# Nanobody swaps at the interface with an Acorus SKP1-like protein

The target was a SKP1-like protein from Acorus, possibly a single domain of it. The site was a largely helical surface of mixed hydrophobic and charged residues.

Target sequence: MSVNNTAIITLKSSDGEEFDVPREVALMSVTVRNLMEDDYDKKTIPLYNVESRVLAKVIEYCKRHCPATTTTTNSSEAMTEEEKKKQEEELEAWDNEFVNMDNDQLFIVINAANYMAVQGLMDVACRRVADRIRELSVEEVREVFGIENDFTEEEEAQLRRENKWAFQ

Starting nanobody: EVQLVESGGGLVQPGGSLTLSCAASGSISGILLMAWYRQAPGKKRELVAEIFSSGSINYMDSVKGRFTISRDNAKNSVYLQMNSLRAEDTAVYYCAAVTMGPSGRFSLHWGQGTLVTVSS

All structures were predicted, and every change in binding was computed from them rather than measured. Numbering is sequential along each chain, not by an antibody scheme, and every swap was in the nanobody.

## CDR2 and the CDR3 loop

The first mutant carried F52Y and G101T. Phe52 in CDR2 had rested on target Cys126 and Arg127, while Gly101 in CDR3 grazed target Phe107. Predicted affinity increased, making this the current lead. In a shifted pose, Tyr52 added target Asp123 and a hydrogen bond to Arg127, while Thr101 stayed peripheral. The hydroxyl plausibly suited this charged patch, though neither swap was tested alone.

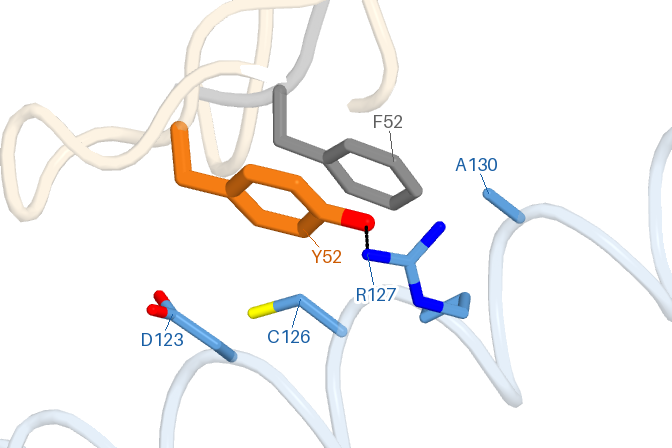
F52Y beside target Asp123, Cys126 and Arg127, with the old side chain gray, the new one orange and target residues blue. Here and below, any dashes link polar atoms that lie close in one sampled model; the text counts only contacts that most of the models share.

Next came F106W and L108Y in CDR3. Phe106 had nestled among target Asn103, Leu106, Phe107, Ile110 and Val129, and Leu108 lay against target Ile133 and Arg134. This mutant was predicted to bind much more weakly. No reliable pose emerged, so crowding by the larger rings was only a guess.

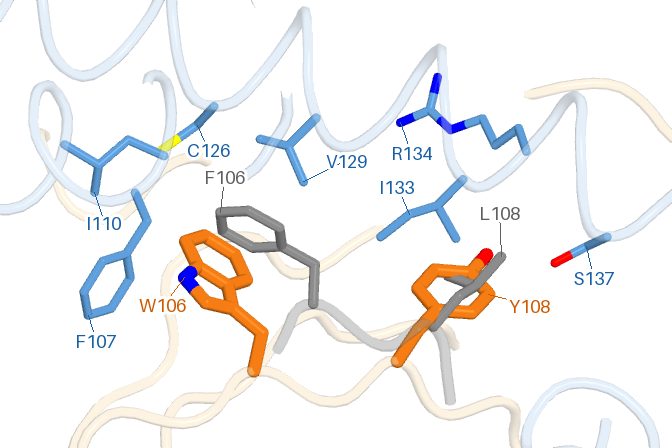
F106W and L108Y overlaid on the earlier pose, near target Phe107, Ile110 and Ile133.

S103W and F106V changed a CDR3 serine that brushed target Phe107, along with the same phenylalanine. Predicted affinity decreased sharply. The nanobody sat differently, with Trp103 making no lasting contact and Val106 reaching target Phe107, Ile110 and Asn111. Valine was probably too short to reach as far as the ring had.

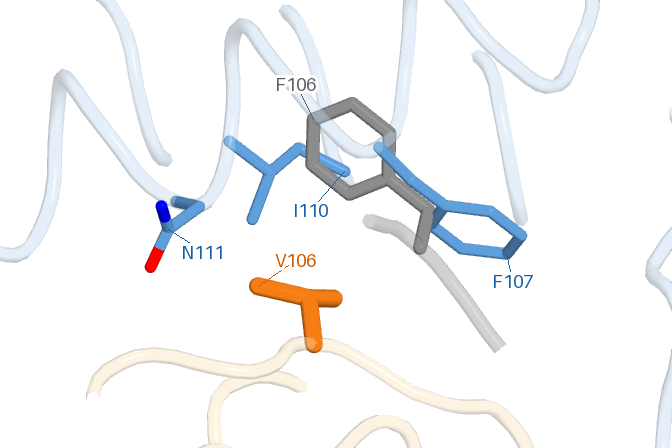
F106V by target Phe107, Ile110 and Asn111, with the old binder overlaid on the new pose.

S54F, S56D and T101V replaced the CDR2 serines that hydrogen-bonded to target Asp123, plus the threonine skimming target Phe107. Ser54 had also touched target Gln119. The set was predicted to be very harmful, and no dependable pose resulted. Phenylalanine lacks the hydroxyl, and aspartate may have repelled the target's Asp123.

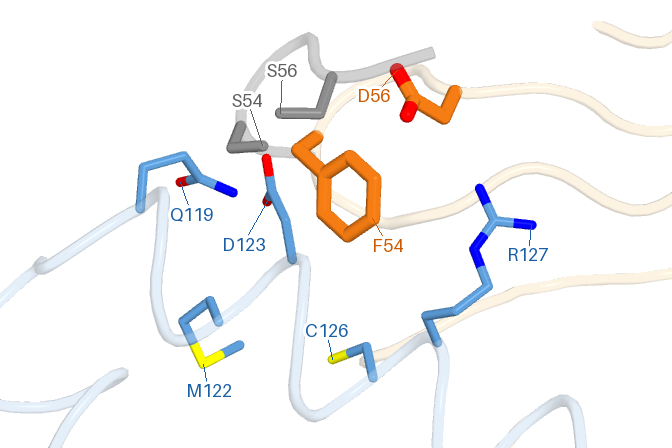
S54F and S56D near target Gln119, Asp123 and Arg127.

## CDR1, CDR2 and the CDR3 flanks

L33F, S53Q and G104R involved all three loops. Leu33 had lightly touched target Cys126, Ala130 and Arg134, Ser53 had no stable partner, and Gly104 grazed target Phe107. The mutant was predicted to bind more tightly and became the current lead. In a different pose, Phe33 pressed on target Val129 and Ala130, Arg104 lay against target Phe107, and Gln53 brushed target Asn114 and Met122. Together, the larger side chains may have filled gaps.

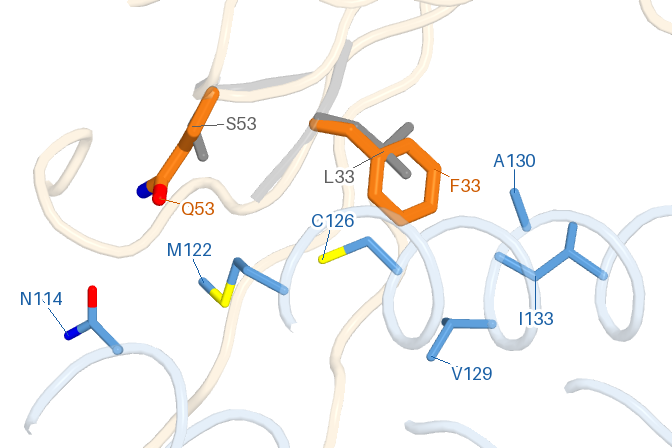
L33F and S53Q by target Met122, Val129 and Ala130, with the old binder overlaid on the new pose.

F106Y, S107T and H109D followed. Phe106 now also reached target Phe145 and shared a backbone hydrogen bond with Gly146. Ser107 skimmed target Gly146 and Glu148, and His109 leaned on that glutamate. Predicted affinity decreased greatly. Tyr106 lost target Asn103 and Leu106, Thr107 and Asp109 came away, and the backbone bonds to the target loop disappeared. A hydroxyl may have fitted poorly in the mostly nonpolar pocket.

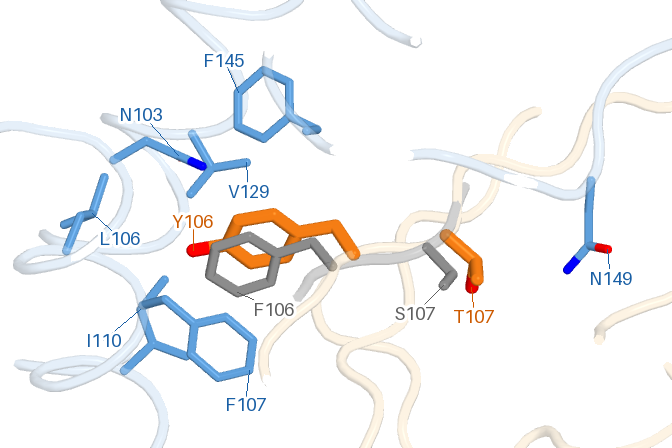
F106Y and S107T near target Phe107, Ile110, Val129 and Phe145.

F33M, E50G and S107D altered the ring on target Val129 and Ala130, the CDR2 glutamate salt-bridged to target Arg134, and the serine near target Glu148. Much weaker binding was predicted, with no trustworthy pose. Removing the salt bridge and placing an acid near Glu148 could both have contributed.

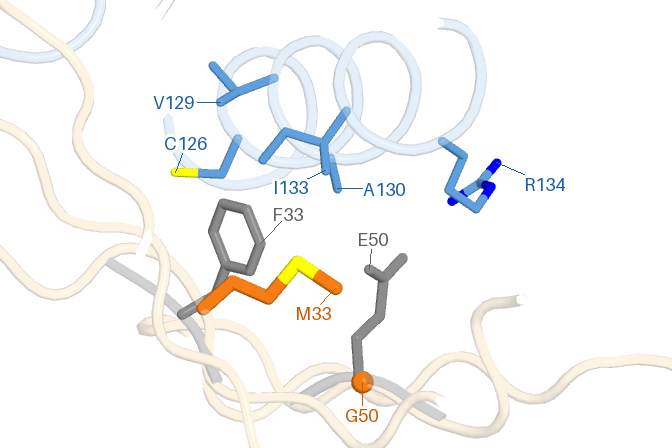
F33M and E50G overlaid on the earlier pose, near target Val129, Ala130 and Arg134.

Q53I and F106N replaced a glutamine just reaching target Asn114 and Met122, and the ring in the hydrophobic pocket. The pair was predicted to be strongly harmful. The complex could not be placed reliably, but a small polar amide seemed a poor substitute for phenylalanine.

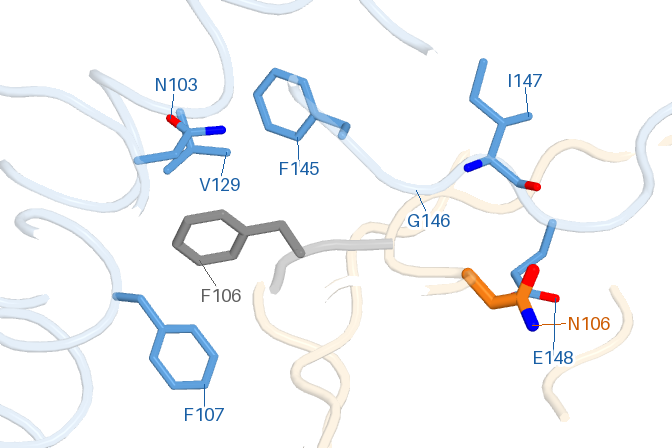
F106N overlaid on the earlier pose, near target Phe107, Val129 and Phe145.

R104M, R105W and H109W exchanged the CDR3 arginines that lay on and brushed target Phe107, respectively, and the histidine on target Glu148. Predicted affinity decreased. Met104 and Trp109 kept the old partners and Trp105 met target Gly146, but Leu108 lost its backbone bond to target Glu148. Bulky neighbors may have disturbed that pairing.

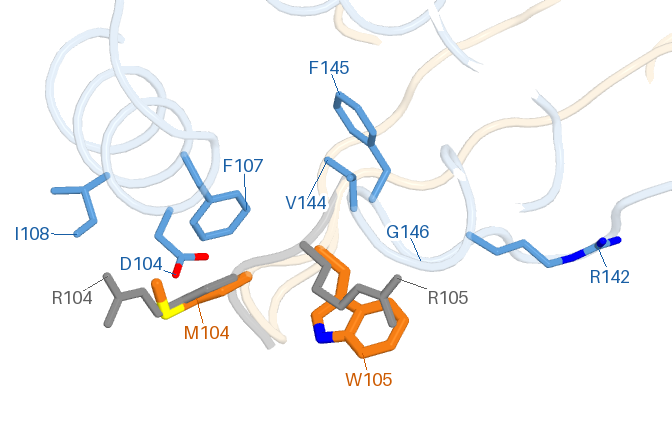
R104M and R105W near target Phe107, Phe145 and Gly146.

## Hydrophobic contacts along the target helices

F33W enlarged the ring on target Val129 and Ala130, while F106I removed the one spanning target Leu106 to Phe145. Together they were predicted to weaken binding greatly. Trp33 touched target Cys126 and Ala130, Ile106 held only target Ile110 and Asn111, and the nanobody's Leu32 left its usual partners. Either change of shape could have displaced the loops.

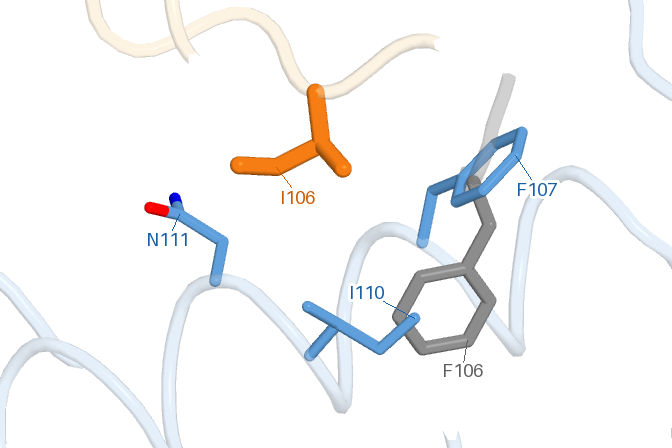
F106I by target Phe107, Ile110 and Asn111, with the old binder overlaid on the new pose.

Another mutant combined E50M, R104F and L108M. Glu50 had paired with target Arg134 and Arg104 with target Phe107, while Leu108 touched target Ile133 and made backbone bonds to Gly146 and Glu148. Predicted affinity fell steeply. Met50 moved to target Ala130, and Phe104 and Met108 retained their packing partners. The salt bridge and those backbone bonds were gone, which likely outweighed any hydrophobic gain.

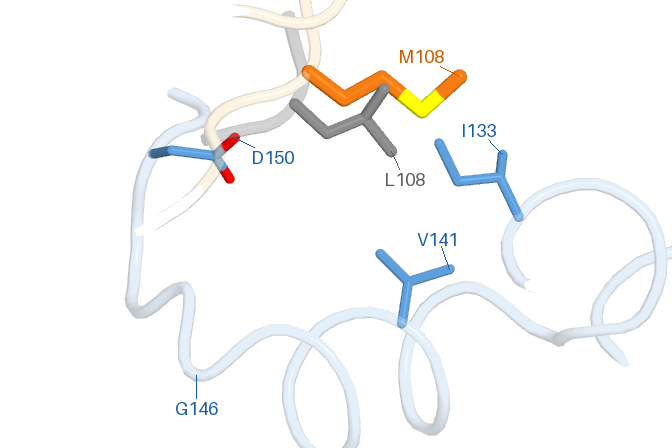
L108M near target Ile133, Val141 and Gly146.

L32Y, S107Y and L108H put polar rings in place of the CDR1 leucine on target Ile110 and Cys126, the serine by target Gly146, and the leucine on target Ile133. This mutant was predicted to bind far more weakly. Its pose was uncertain, though these nonpolar surfaces may have preferred compact aliphatic side chains.

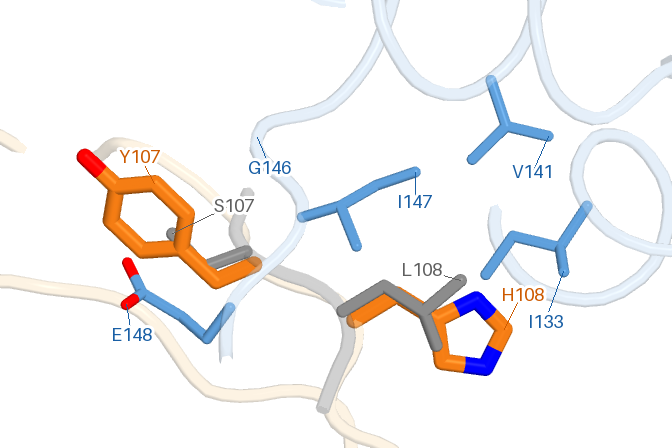
L108H and S107Y overlaid on the earlier pose, near target Ile133, Val141 and Glu148.

L32T, S54T and F106I introduced beta-branched residues at the contacts with target Cys126, Asp123 and the hydrophobic pocket, respectively. They were predicted to be very harmful. With no credible pose, the cause stayed unclear, although both hydrophobic positions had given up nonpolar surface.

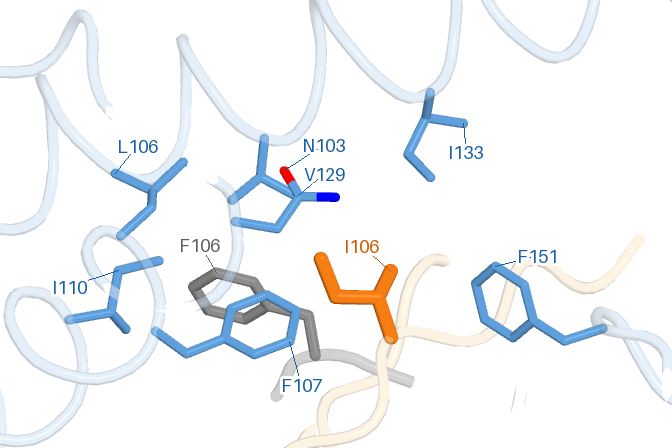
F106I near target Leu106, Phe107, Ile110 and Val129.

## The base and tip of CDR3

T99D, S107G and L108V came next. Thr99 had no steady partner, Ser107 skimmed the target loop, and Leu108 bonded to that loop's backbone while touching target Ile133. The swaps were predicted to be helpful, and all passed into the current lead. The pose shifted, giving up the backbone bonds as Val108 settled against target Ile133, Val141 and Phe145, and Met100 regained target Asn111. Asp99 and Gly107 made no lasting contacts. Valine may have fitted more snugly, perhaps aided by glycine's flexibility.

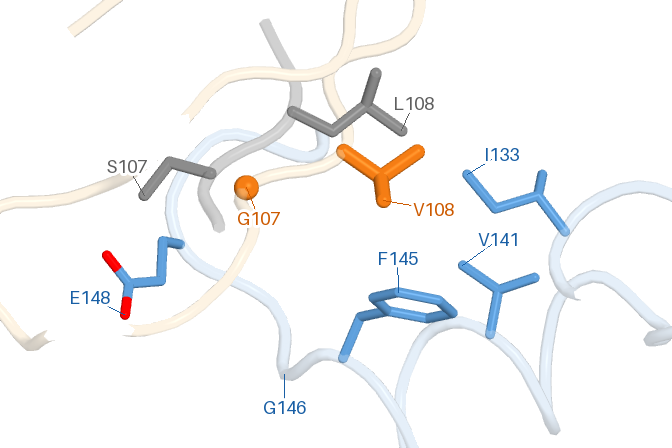
L108V and S107G near target Ile133, Val141 and Phe145.

N58R, M100I and R105P changed an unengaged CDR2 asparagine, the methionine across target Phe107, Ile110 and Asn111, and an arginine grazing Phe107. A large decrease in predicted affinity followed. Ile100 kept only target Phe107, which Pro105 now pressed on and Arg104 left. Arg58 formed a salt bridge with target Asp131 but approached the like-charged Arg127. Lost reach and repulsion were both plausible causes.

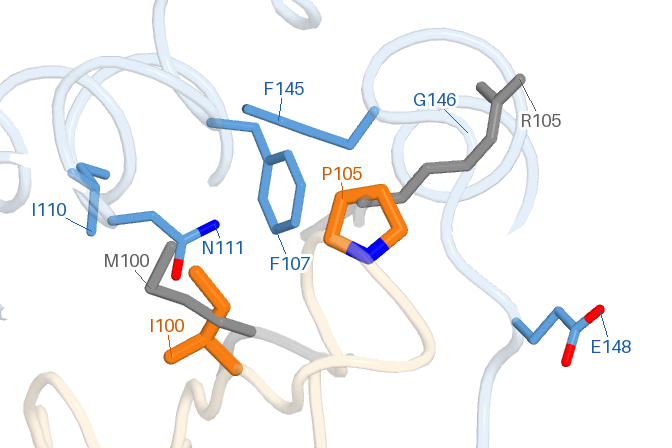
M100I and R105P near target Phe107, Ile110 and Asn111.

R104K and F106S replaced the arginine on target Phe107 and the ring in the adjoining pocket. Binding was predicted to be much weaker. Lys104 had no stable contact, and Ser106 merely grazed target Phe145, suggesting that serine left the pocket unfilled.

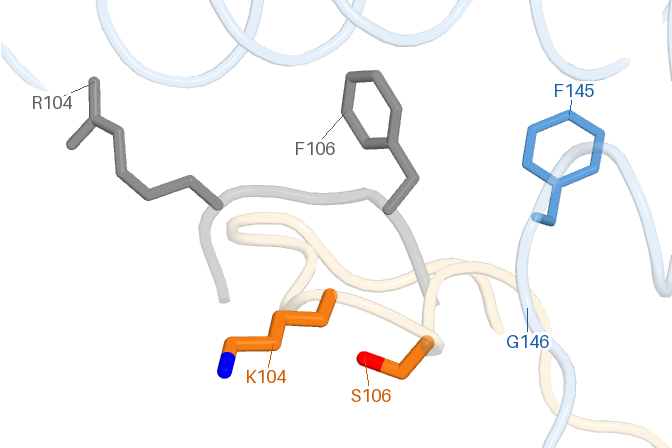
F106S and R104K by target Phe145 and Gly146, with the old binder overlaid on the new pose.

N58A trimmed the unengaged asparagine, and R104E reversed the charge lying on target Phe107. Predicted affinity decreased. The pose shifted, but Ala58 remained free and Glu104 still touched that ring, so the contacts did not clearly explain the result.

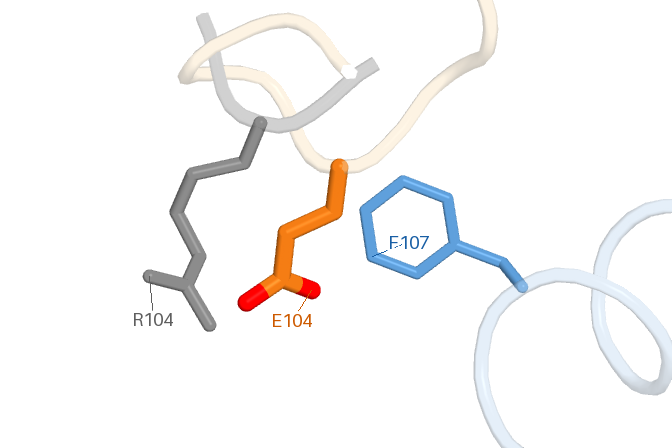
R104E by target Phe107, with the old binder overlaid on the new pose.

S54G, S103N and V108A changed the serine bonded to target Asp123, another brushing target Glu148, and the valine on target Ile133, Val141 and Phe145. The combination was predicted to be highly harmful. Gly54 only skimmed target Gln119, Asn103 had no steady partner, and Ala108 scarcely reached target Val141. The lost hydrogen bond and thinner packing probably both mattered.

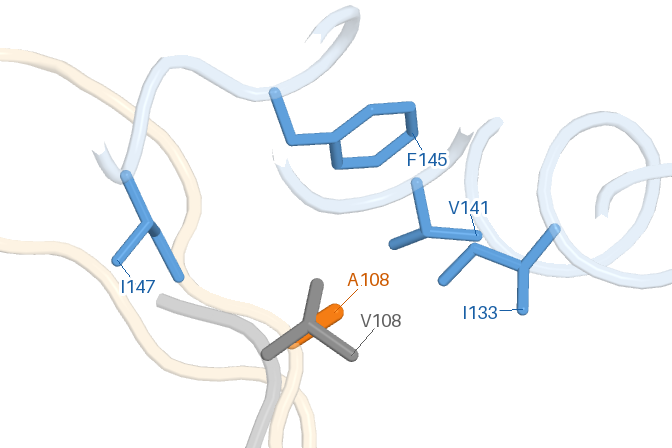
V108A near target Ile133, Val141 and Phe145.

## The whole interface

The best design carried L33F, F52Y, S53Q, T99D, G101T, G104R, S107G and L108V. It was predicted to bind far more tightly than the starting nanobody, with a confidently modelled interface.

Final sequence: EVQLVESGGGLVQPGGSLTLSCAASGSISGILFMAWYRQAPGKKRELVAEIYQSGSINYMDSVKGRFTISRDNAKNSVYLQMNSLRAEDTAVYYCAAVDMTPSRRFGVHWGQGTLVTVSS

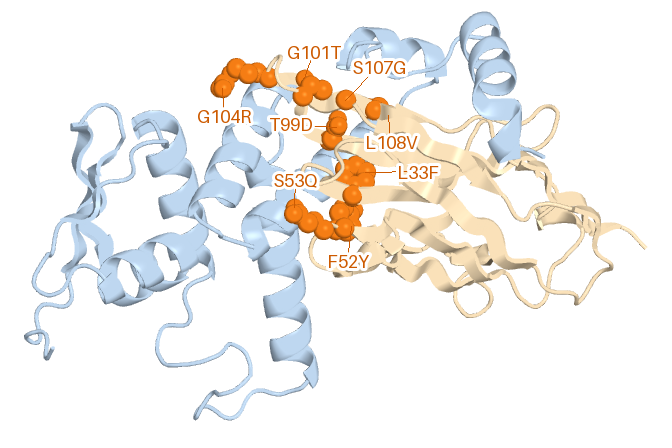
The final complex, with the target pale blue, the binder pale orange and side chains that differ from the start as orange spheres.

Because swaps always came in groups, preferences at single positions were inferences. The predictions favored a hydrophobic core built on the nanobody's Phe106, seated among target Leu106, Phe107, Ile110, Val129 and Phe145. Around it they favored a long Met100 across target Phe107 and Ile110, Arg104 on that same phenylalanine, and a compact Val108 against target Ile133 and Val141. Aliphatic Leu32 and aromatic Phe33 and Tyr52 covered the helix around target Cys126, while small hydrogen-bond donors, Ser54 and Ser56, met target Asp123.

The predictions argued most consistently against replacing the nanobody's Phe106, since every mutant that did so fared far worse, even with another aromatic. They also disfavored mutants that replaced its Leu32 or Ser54, put a ring or alanine at position 108, or brought acids toward target Asp123 or Glu148.